Der is a bacterial GTPase involved in ribosome assembly, and the target here was its KH-like domain from Helicobacter pylori.

Target sequence: KRIPTSLLNSVINQATQKHPLPSDGGKLVKVYYATQFATKPPQISLIMNRPKALHFSYKRYLINTLRKEFNFLGTPLILNAKDKK

The site ran from a target helix bearing Thr5, Ser6, Asn9, Ser10 and Asn13, across a strand carrying Tyr32 and Tyr33, to the loop lysines Lys30, Lys84 and Lys85. The binder, a 75-residue minibinder, faced it with helices 1 and 3.

Starting binder sequence: SEEIKDKVFAIVLKLIHKKVDEIAEEGLEVSLDEQKKITKELIKIAEKEHGVKDIFTDKEKKFLLNIMKNMLEDN

The predicted pose of the binder on its target:
């Protein structure tokens, strides 16, 4: 299943506004945008300024949000973080 | 169609990312007005490549501009 890219980004943006990412050593942690690059299983990359600051608990929050919004319940969903470089 | 719109949106994201890298590499300062102009230009380029015109809402255009703004702020 492929999520429209604009809708994916809208949901990610809303999720991060509702529950901001924790700062990393006093520095702001941002998700710039998200892309889905695979469907079997669904794989989504988050482009971030500090990908190593995406800790497991926040990653699960985003996965749970995406599963609810896009009806992936019962489907493996892989979420990865990448640096913008 | 939704399929074409999705492809064009993804291409605009890649074009924005590439443009930000170019700006940072060249050490350029880019005003908000210039960022708006660049974002509009990148949208038009991606639309032209797919034979479409004016396919994004104002909300989607604003979102794309905010991505460019956020990436440039971190340089």
């Amino acid at each position: 299943k492929r999520i429209p890219t604009s809708l994916l980004n809208s949901v990610i943006n809303q999720a991060t506004q509702k529950h901001p990412l924790p700062s990393d050593g006093g520095k702001l942690v941002k998700v710039y945008y998200a892309t889905q690059f695979a469907t079997k299983p669904p794989q989504i990359s988050l482009i971030m300024n500090r990908p190593k600051a995406l800790h497991f608990s926040y990653k699960r929050y985003l996965i749970n949000t995406l599963r609810k919004e896009f009806n992936f319940l019962g489907t493996p969903l892989i979420l990865n973080a990448k640096d913008k470089k | 169609s939704e399929e074409i719109k999705d492809k064009v949106f993804a291409i605009v994201l890649k074009l924005i990312h590439k443009k930000v890298d170019e700006i940072a590499e060249e050490g350029l300062e880019v005003s908000l007005d210039e960022q708006k102009k660049i974002t509009k230009e990148l949208i038009k380029i991606a639309e032209k490549e797919h034979g479409v015109k004016d396919i994004f809402t104002d909300k989607e255009k604003k979102f794309l501009l905010n991505i460019m703004k956020n990436m440039l702020e971190d340089n």

All structures and effects on binding were computed, not measured. Each mutant was compared with the parent sequence, meaning the best design up to that point.

## Mutant 1: Asp74Ile

Asp74Ile, in binder helix 3, was predicted to be severely damaging. The aspartate had formed a salt bridge with target Lys30 and a hydrogen bond to target Tyr32. Isoleucine can make neither, which may explain why the mutant could not be placed confidently on the target.

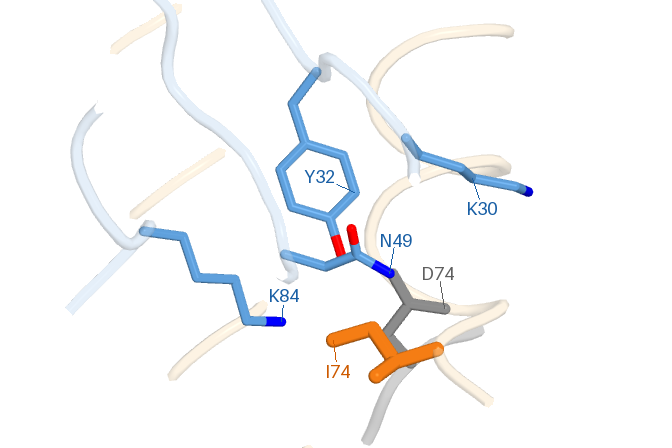
Asp74Ile is shown with the old side chain in gray, the new in orange, and target Lys30, Tyr32, Asn49 and Lys84 in blue. In every panel, a dashed line is a polar contact in that particular model; some don't hold up in repeat predictions, and the text doesn't count them.

## Mutant 2: Phe9His

Phe9His, in helix 1, was expected to hurt badly. Phenylalanine had rested against target Thr5 and Ser6, whereas histidine gave no reliable binding geometry. Its smaller, more polar ring probably covered that surface less well.

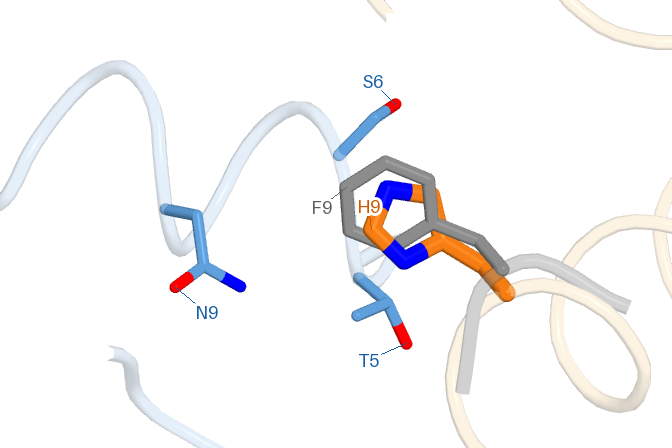
Phe9His is shown beside target Thr5, Ser6 and Asn9.

## Mutant 3: Asp6Gln, Val20Glu, Met71Lys

Together, Asp6Gln, Val20Glu and Met71Lys were predicted to be highly damaging. In helix 1, Asp6 had hydrogen-bonded to the backbone and side chain of target Thr5, and Val20 had grazed target Lys84. In helix 3, Met71 had lain against target Tyr32 and Lys84. A new lysine there might repel Lys84, but no dependable complex emerged, and the edits could not be judged separately.

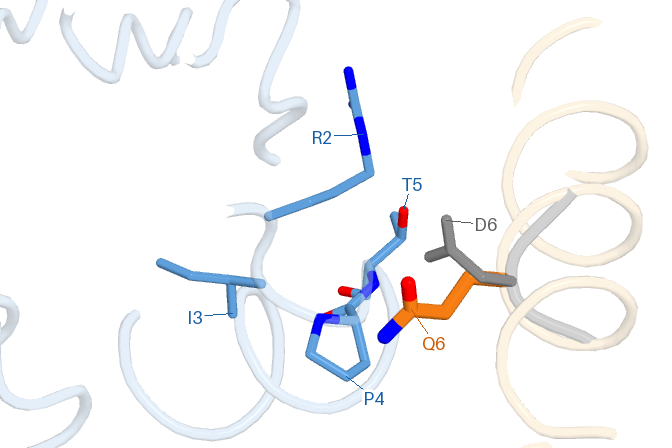
Asp6Gln is overlaid on the parent's pose near target Arg2, Ile3, Pro4 and Thr5.

## Mutant 4: Phe9Leu

Phe9Leu was expected to hurt. Without the ring that had covered target Thr5 and Ser6, the binder's placement became uncertain. Since leucine is also nonpolar, hydrophobicity alone seemed insufficient, and both this and the histidine result suggested a need for a broad, flat side chain.

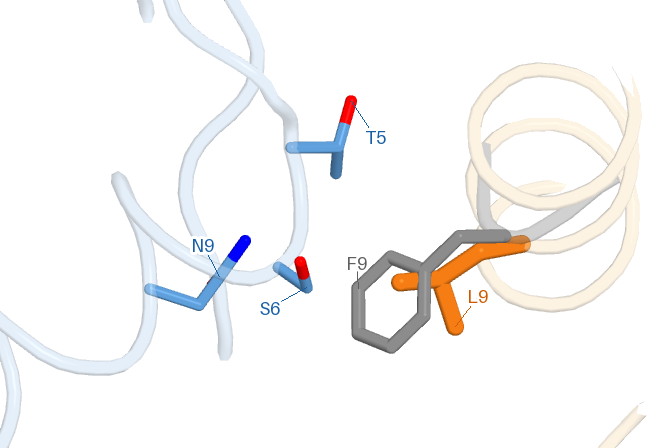
Phe9Leu appears with target Thr5, Ser6 and Asn9.

## Mutant 5: Ala24Gly

Ala24Gly, in helix 1, was predicted to be advantageous. Neither residue kept a steady contact with the target, although binder Met71 gained packing against target Tyr33. Glycine may have let the helices settle differently, but the local contacts offered no explanation. The edit entered the parent sequence.

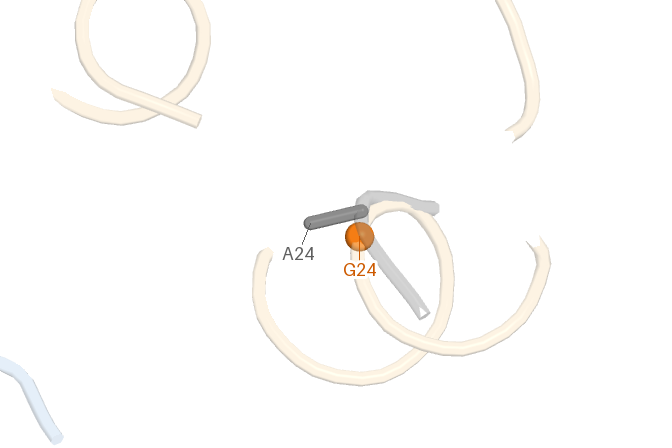
Ala24Gly is shown with no target residue near enough to draw.

## Mutant 6: Asn70Gly

In helix 3, Asn70Gly was predicted to be damaging. The backbone hydrogen bond to target Lys30 survived, but packing against target Tyr32 disappeared with the side chain. That loss, or glycine's tendency to loosen a helix, could have been responsible.

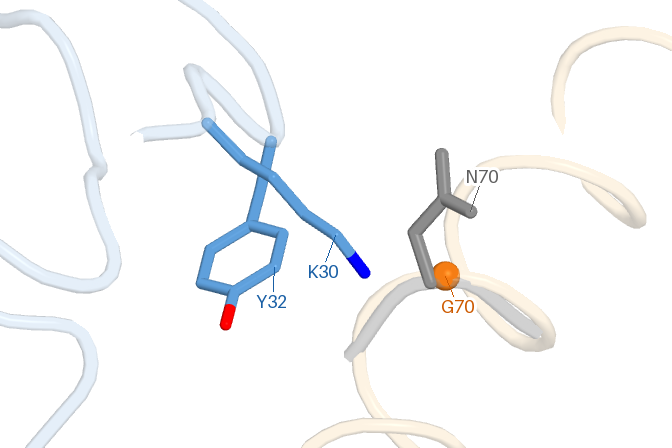
Asn70Gly is drawn beside target Lys30 and Tyr32.

## Mutant 7: Asp6Tyr, Phe9Leu, Leu13Met

Combining Asp6Tyr, Phe9Leu and Leu13Met was expected to hurt greatly. These successive turns of helix 1 had met target Pro4, Thr5, Ser6 and Tyr33, and the mutant found no convincing position. Phe9Leu had been unfavorable alone, and removing the aspartate that bonded to target Thr5 plausibly added to the cost.

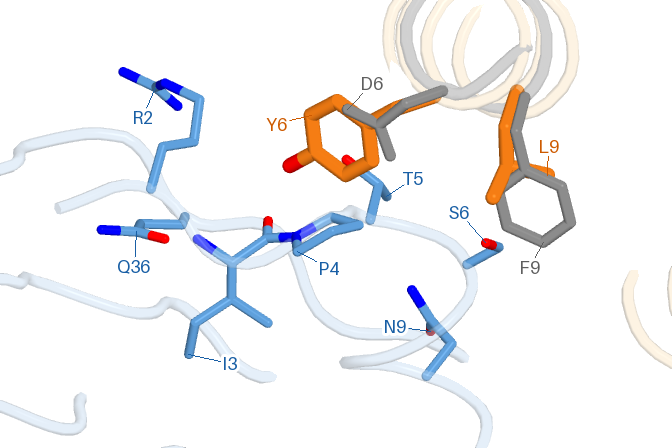
Asp6Tyr and Phe9Leu are overlaid on the parent's pose near target residues including Pro4, Thr5 and Ser6.

## Mutant 8: Asp6Asn, Phe63Thr, Asp74Phe

The set Asp6Asn, Phe63Thr and Asp74Phe was predicted to be strongly damaging. Asn6 preserved the hydrogen bonds to target Thr5. In helix 3, Phe63 had covered target Asn9 and Asn13, but threonine only brushed Asn9. Phe74 lay against target Leu28 and Lys30 and made a backbone hydrogen bond to Tyr32, but could form no salt bridge.

Binder Asn70 and Glu73 also lost their bonds to target Lys30. New links from binder Asp21 to target Lys84 and from binder Glu60 to target Ser6 apparently did not compensate.

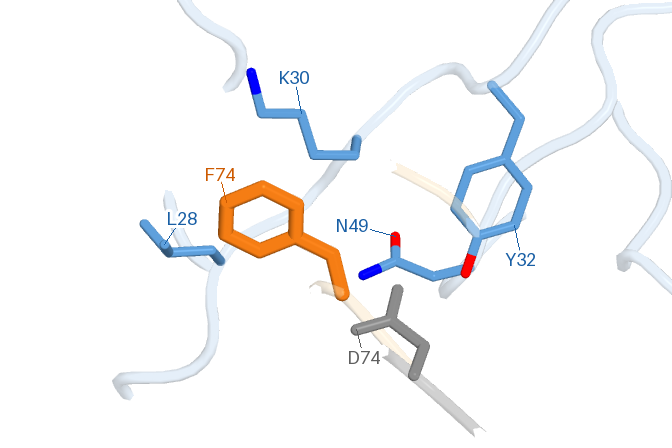
Asp74Phe appears among target Leu28, Lys30, Tyr32 and Asn49.

## Mutant 9: His17Tyr

His17Tyr, in helix 1, was expected to hurt severely. Histidine had nestled against target Tyr33 and Lys84, hydrogen-bonding to the tyrosine and to the lysine's backbone. No trustworthy arrangement was found for the mutant, perhaps because the longer phenol could not reproduce that geometry.

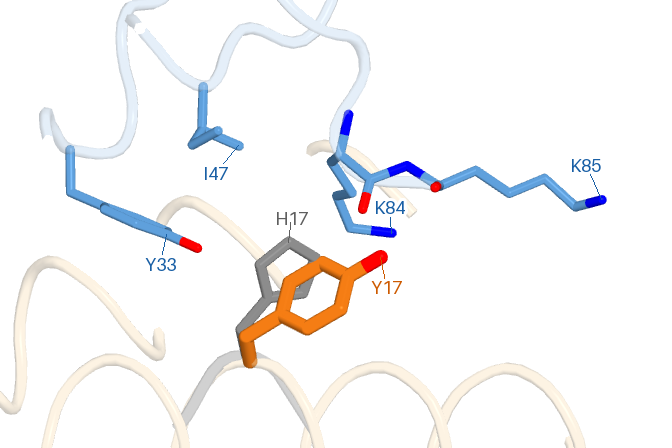
His17Tyr is overlaid on the parent's pose beside target Tyr33, Ile47, Lys84 and Lys85.

## Mutant 10: Met71Leu

Met71Leu was predicted to be damaging. Leucine still touched target Tyr32 and Lys84 but no longer reached Tyr33, and binder Asn70 lost its backbone bond to target Lys30. The longer, unbranched methionine seemed better able to span both tyrosines.

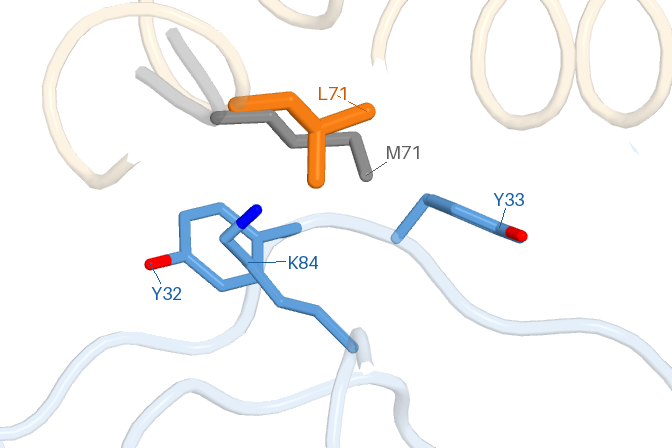
Met71Leu is shown with target Tyr32, Tyr33 and Lys84.

## Mutant 11: Asp6Val, His17Glu, Asn70Trp

Asp6Val, His17Glu and Asn70Trp were jointly expected to hurt a great deal. The original residues had hydrogen-bonded across the site, to target Thr5, Tyr33, Lys84 and Lys30. Valine has no polar side chain and glutamate no ring, but with the complex unresolved, no single edit could be blamed.

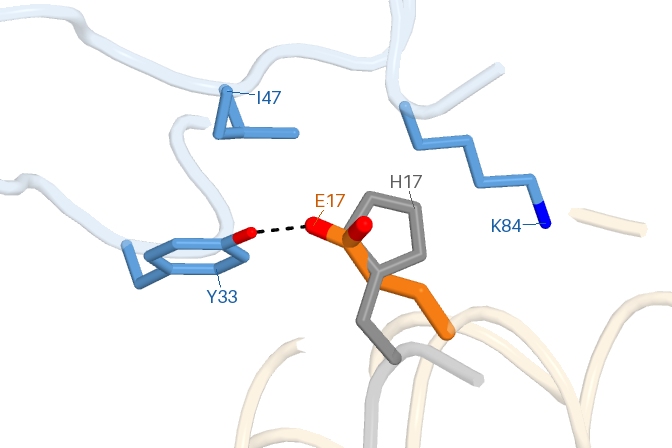
His17Glu is drawn near target Tyr33, Ile47 and Lys84.

## Mutant 12: Asp6Asn, Glu73Ala, Asp74Glu

The combination of Asp6Asn, Glu73Ala and Asp74Glu was predicted to be very damaging. Glu73 and Asp74, at the end of helix 3, had both paired with target Lys30. Removing one carboxylate and extending the other may have disrupted that pairing, while Asp6Asn removed a charge beside target Thr5. The mutant's own contacts could not be assigned reliably.

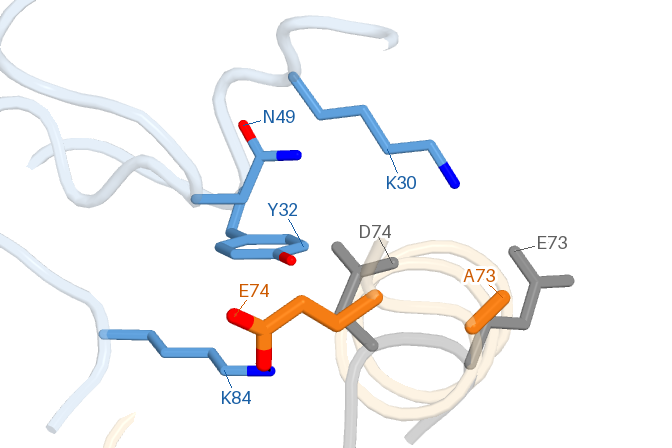
Asp74Glu and Glu73Ala appear with target Lys30, Tyr32, Asn49 and Lys84.

## Mutant 13: Asp21Met

Asp21Met, in helix 1, was predicted to be highly advantageous. Aspartate had scarcely reached target Lys84, whereas methionine lay against both Lys84 and Lys85. Lysine carries its charge on a long hydrocarbon stem, and covering those stems probably offered more than a poorly engaged opposite charge. The edit joined Ala24Gly in the parent sequence.

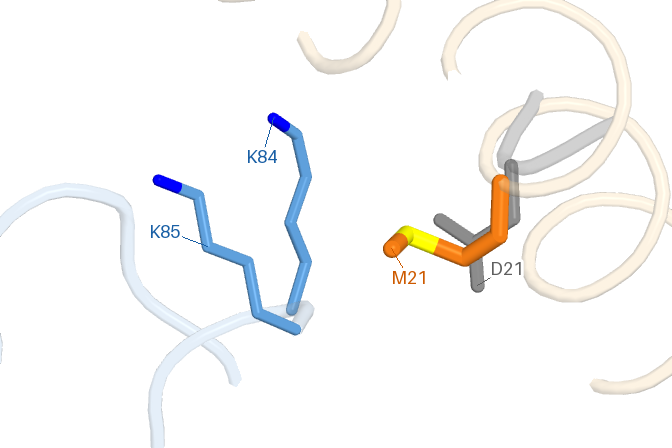
Asp21Met is shown beside target Lys84 and Lys85.

## Mutant 14: Phe9Met, Asn70Gln, Met71Leu

Phe9Met, Asn70Gln and Met71Leu together were expected to hurt heavily. Met9 touched target Thr5 but not Ser6. Gln70 lost the bond to target Lys30 and only skimmed Tyr32. Leu71 gained a backbone hydrogen bond to target Lys84 but again missed Tyr33. Binder Ala10 and Phe63 also parted from target Thr5 and Asn13, respectively, suggesting a looser fit throughout.

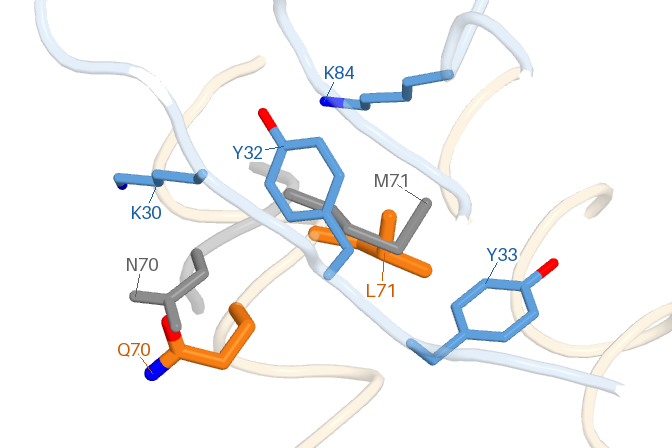
Met71Leu and Asn70Gln are drawn with target Lys30, Tyr32, Tyr33 and Lys84.

## Mutant 15: Lys44Glu

Lys44Glu was predicted to be tolerated, with essentially no change. This position in helix 2 had no lasting target contact with either side chain, which probably explains why reversing its charge mattered so little. The parent sequence kept lysine.

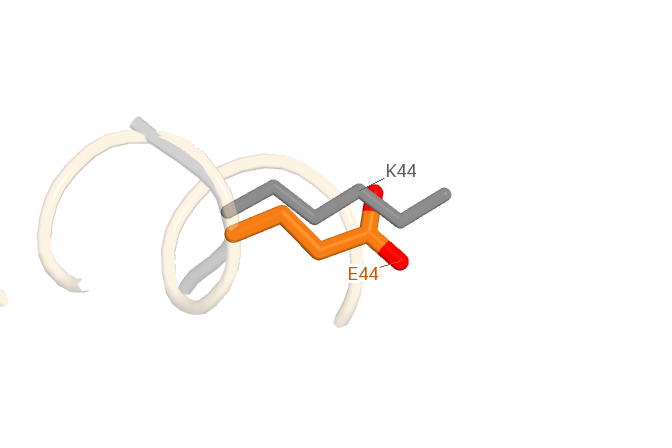
Lys44Glu appears with no target residue close enough to include.

## Mutant 16: Ile67Phe

Ile67Phe, in helix 3, was predicted to be severely damaging. Isoleucine had leaned on target Tyr33, and phenylalanine reached Tyr32 as well. However, binder Met71 lost target Tyr33 despite gaining a backbone bond to Lys84, and binder Phe63 lost target Asn13. The bulkier ring may have made its contacts at its neighbors' expense.

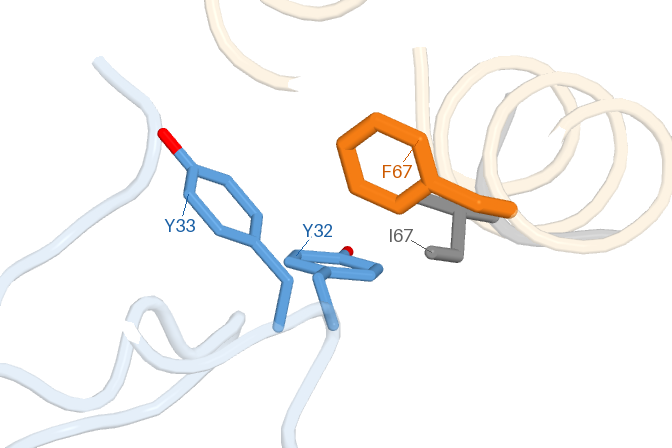
Ile67Phe is shown against target Tyr32 and Tyr33.

## Mutant 17: Ala10Thr, Lys59Ala, Phe63Met

Ala10Thr, Lys59Ala and Phe63Met together were expected to help. In helix 1, Thr10 replaced simple packing against target Thr5 with a hydrogen bond. In helix 3, Met63 met target Ser10 instead of Asn9 and Asn13, while position 59 remained without a steady partner.

Binder Glu60 gained a hydrogen bond to target Ser6, and binder Met71 a backbone bond to target Lys84, although binder Asp6 lost its packing against target Thr5. Better pairing with the target helix's hydroxyl groups was a plausible cause, but no edit was tested alone. All three entered the parent sequence.

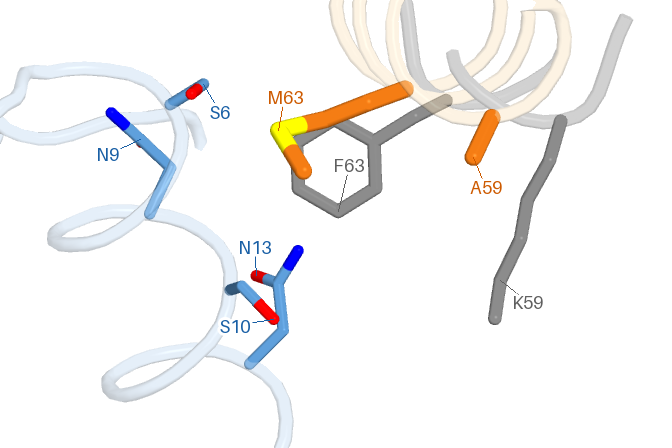
Phe63Met and Lys59Ala appear with target Ser6, Asn9, Ser10 and Asn13.

## Mutant 18: Asn70Leu

Asn70Leu was expected neither to help nor to hurt. Leucine exchanged the backbone hydrogen bond to target Lys30 for packing against Lys30 and Tyr32, and binder Glu60 lost its bond to target Ser6. The new nonpolar contact, which glycine could not have supplied, may have balanced these losses. The edit was not carried forward.

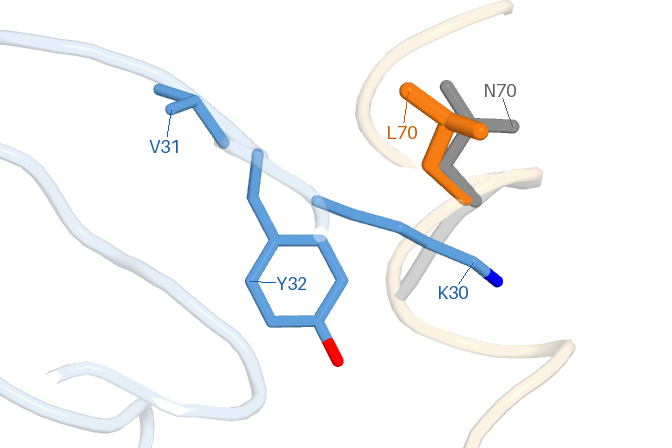
Asn70Leu is drawn beside target Lys30, Val31 and Tyr32.

## The resulting design

The best design carried Ala10Thr, Asp21Met, Ala24Gly, Lys59Ala and Phe63Met. It was predicted to be far better than the start, and its interface was modelled with confidence.

Final binder sequence: SEEIKDKVFTIVLKLIHKKVMEIGEEGLEVSLDEQKKITKELIKIAEKEHGVKDIFTDAEKKMLLNIMKNMLEDN

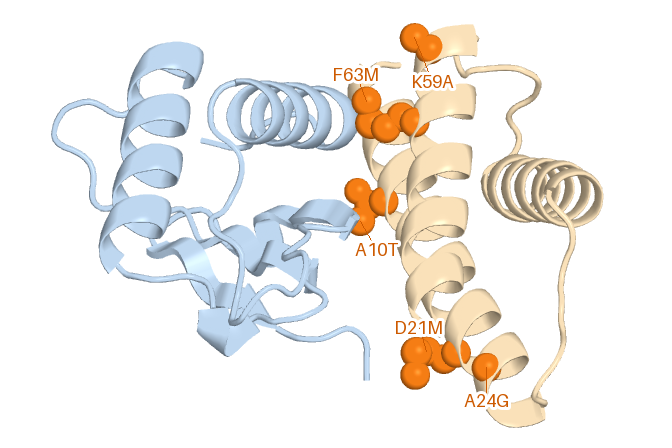
The whole final complex is shown with the target in pale blue, the binder in pale orange, and side chains that differ from the start as orange spheres.

## What the predictions favored

Against the target helix, the predictions favored a broad nonpolar ring at binder position 9, where histidine and leucine both fared worse. Around it, binder Asp6, Thr10 and Glu60 supplied hydrogen bonds and Met63 supplied packing, although their individual worth was never isolated.

At the target's tyrosines, shape appeared decisive. The preferred binder residues were a compact, hydrogen-bonding histidine at 17, isoleucine at 67 and a long, flexible methionine at 71, with Leu13 alongside. Larger rings at 17 or 67 and leucine at 71 were disfavored.

The target's lysines called for different partners. Lys30 paired with binder Glu73 and Asp74, and every mutant that replaced Asp74 fared much worse. Target Lys84 and Lys85 were better served by methionine than by aspartate at binder position 21, so a nearby lysine was not reason enough to choose an acid. Glycine was favored at binder position 24, outside the contact surface, but was best avoided at position 70, where asparagine or leucine suited the modelled interface.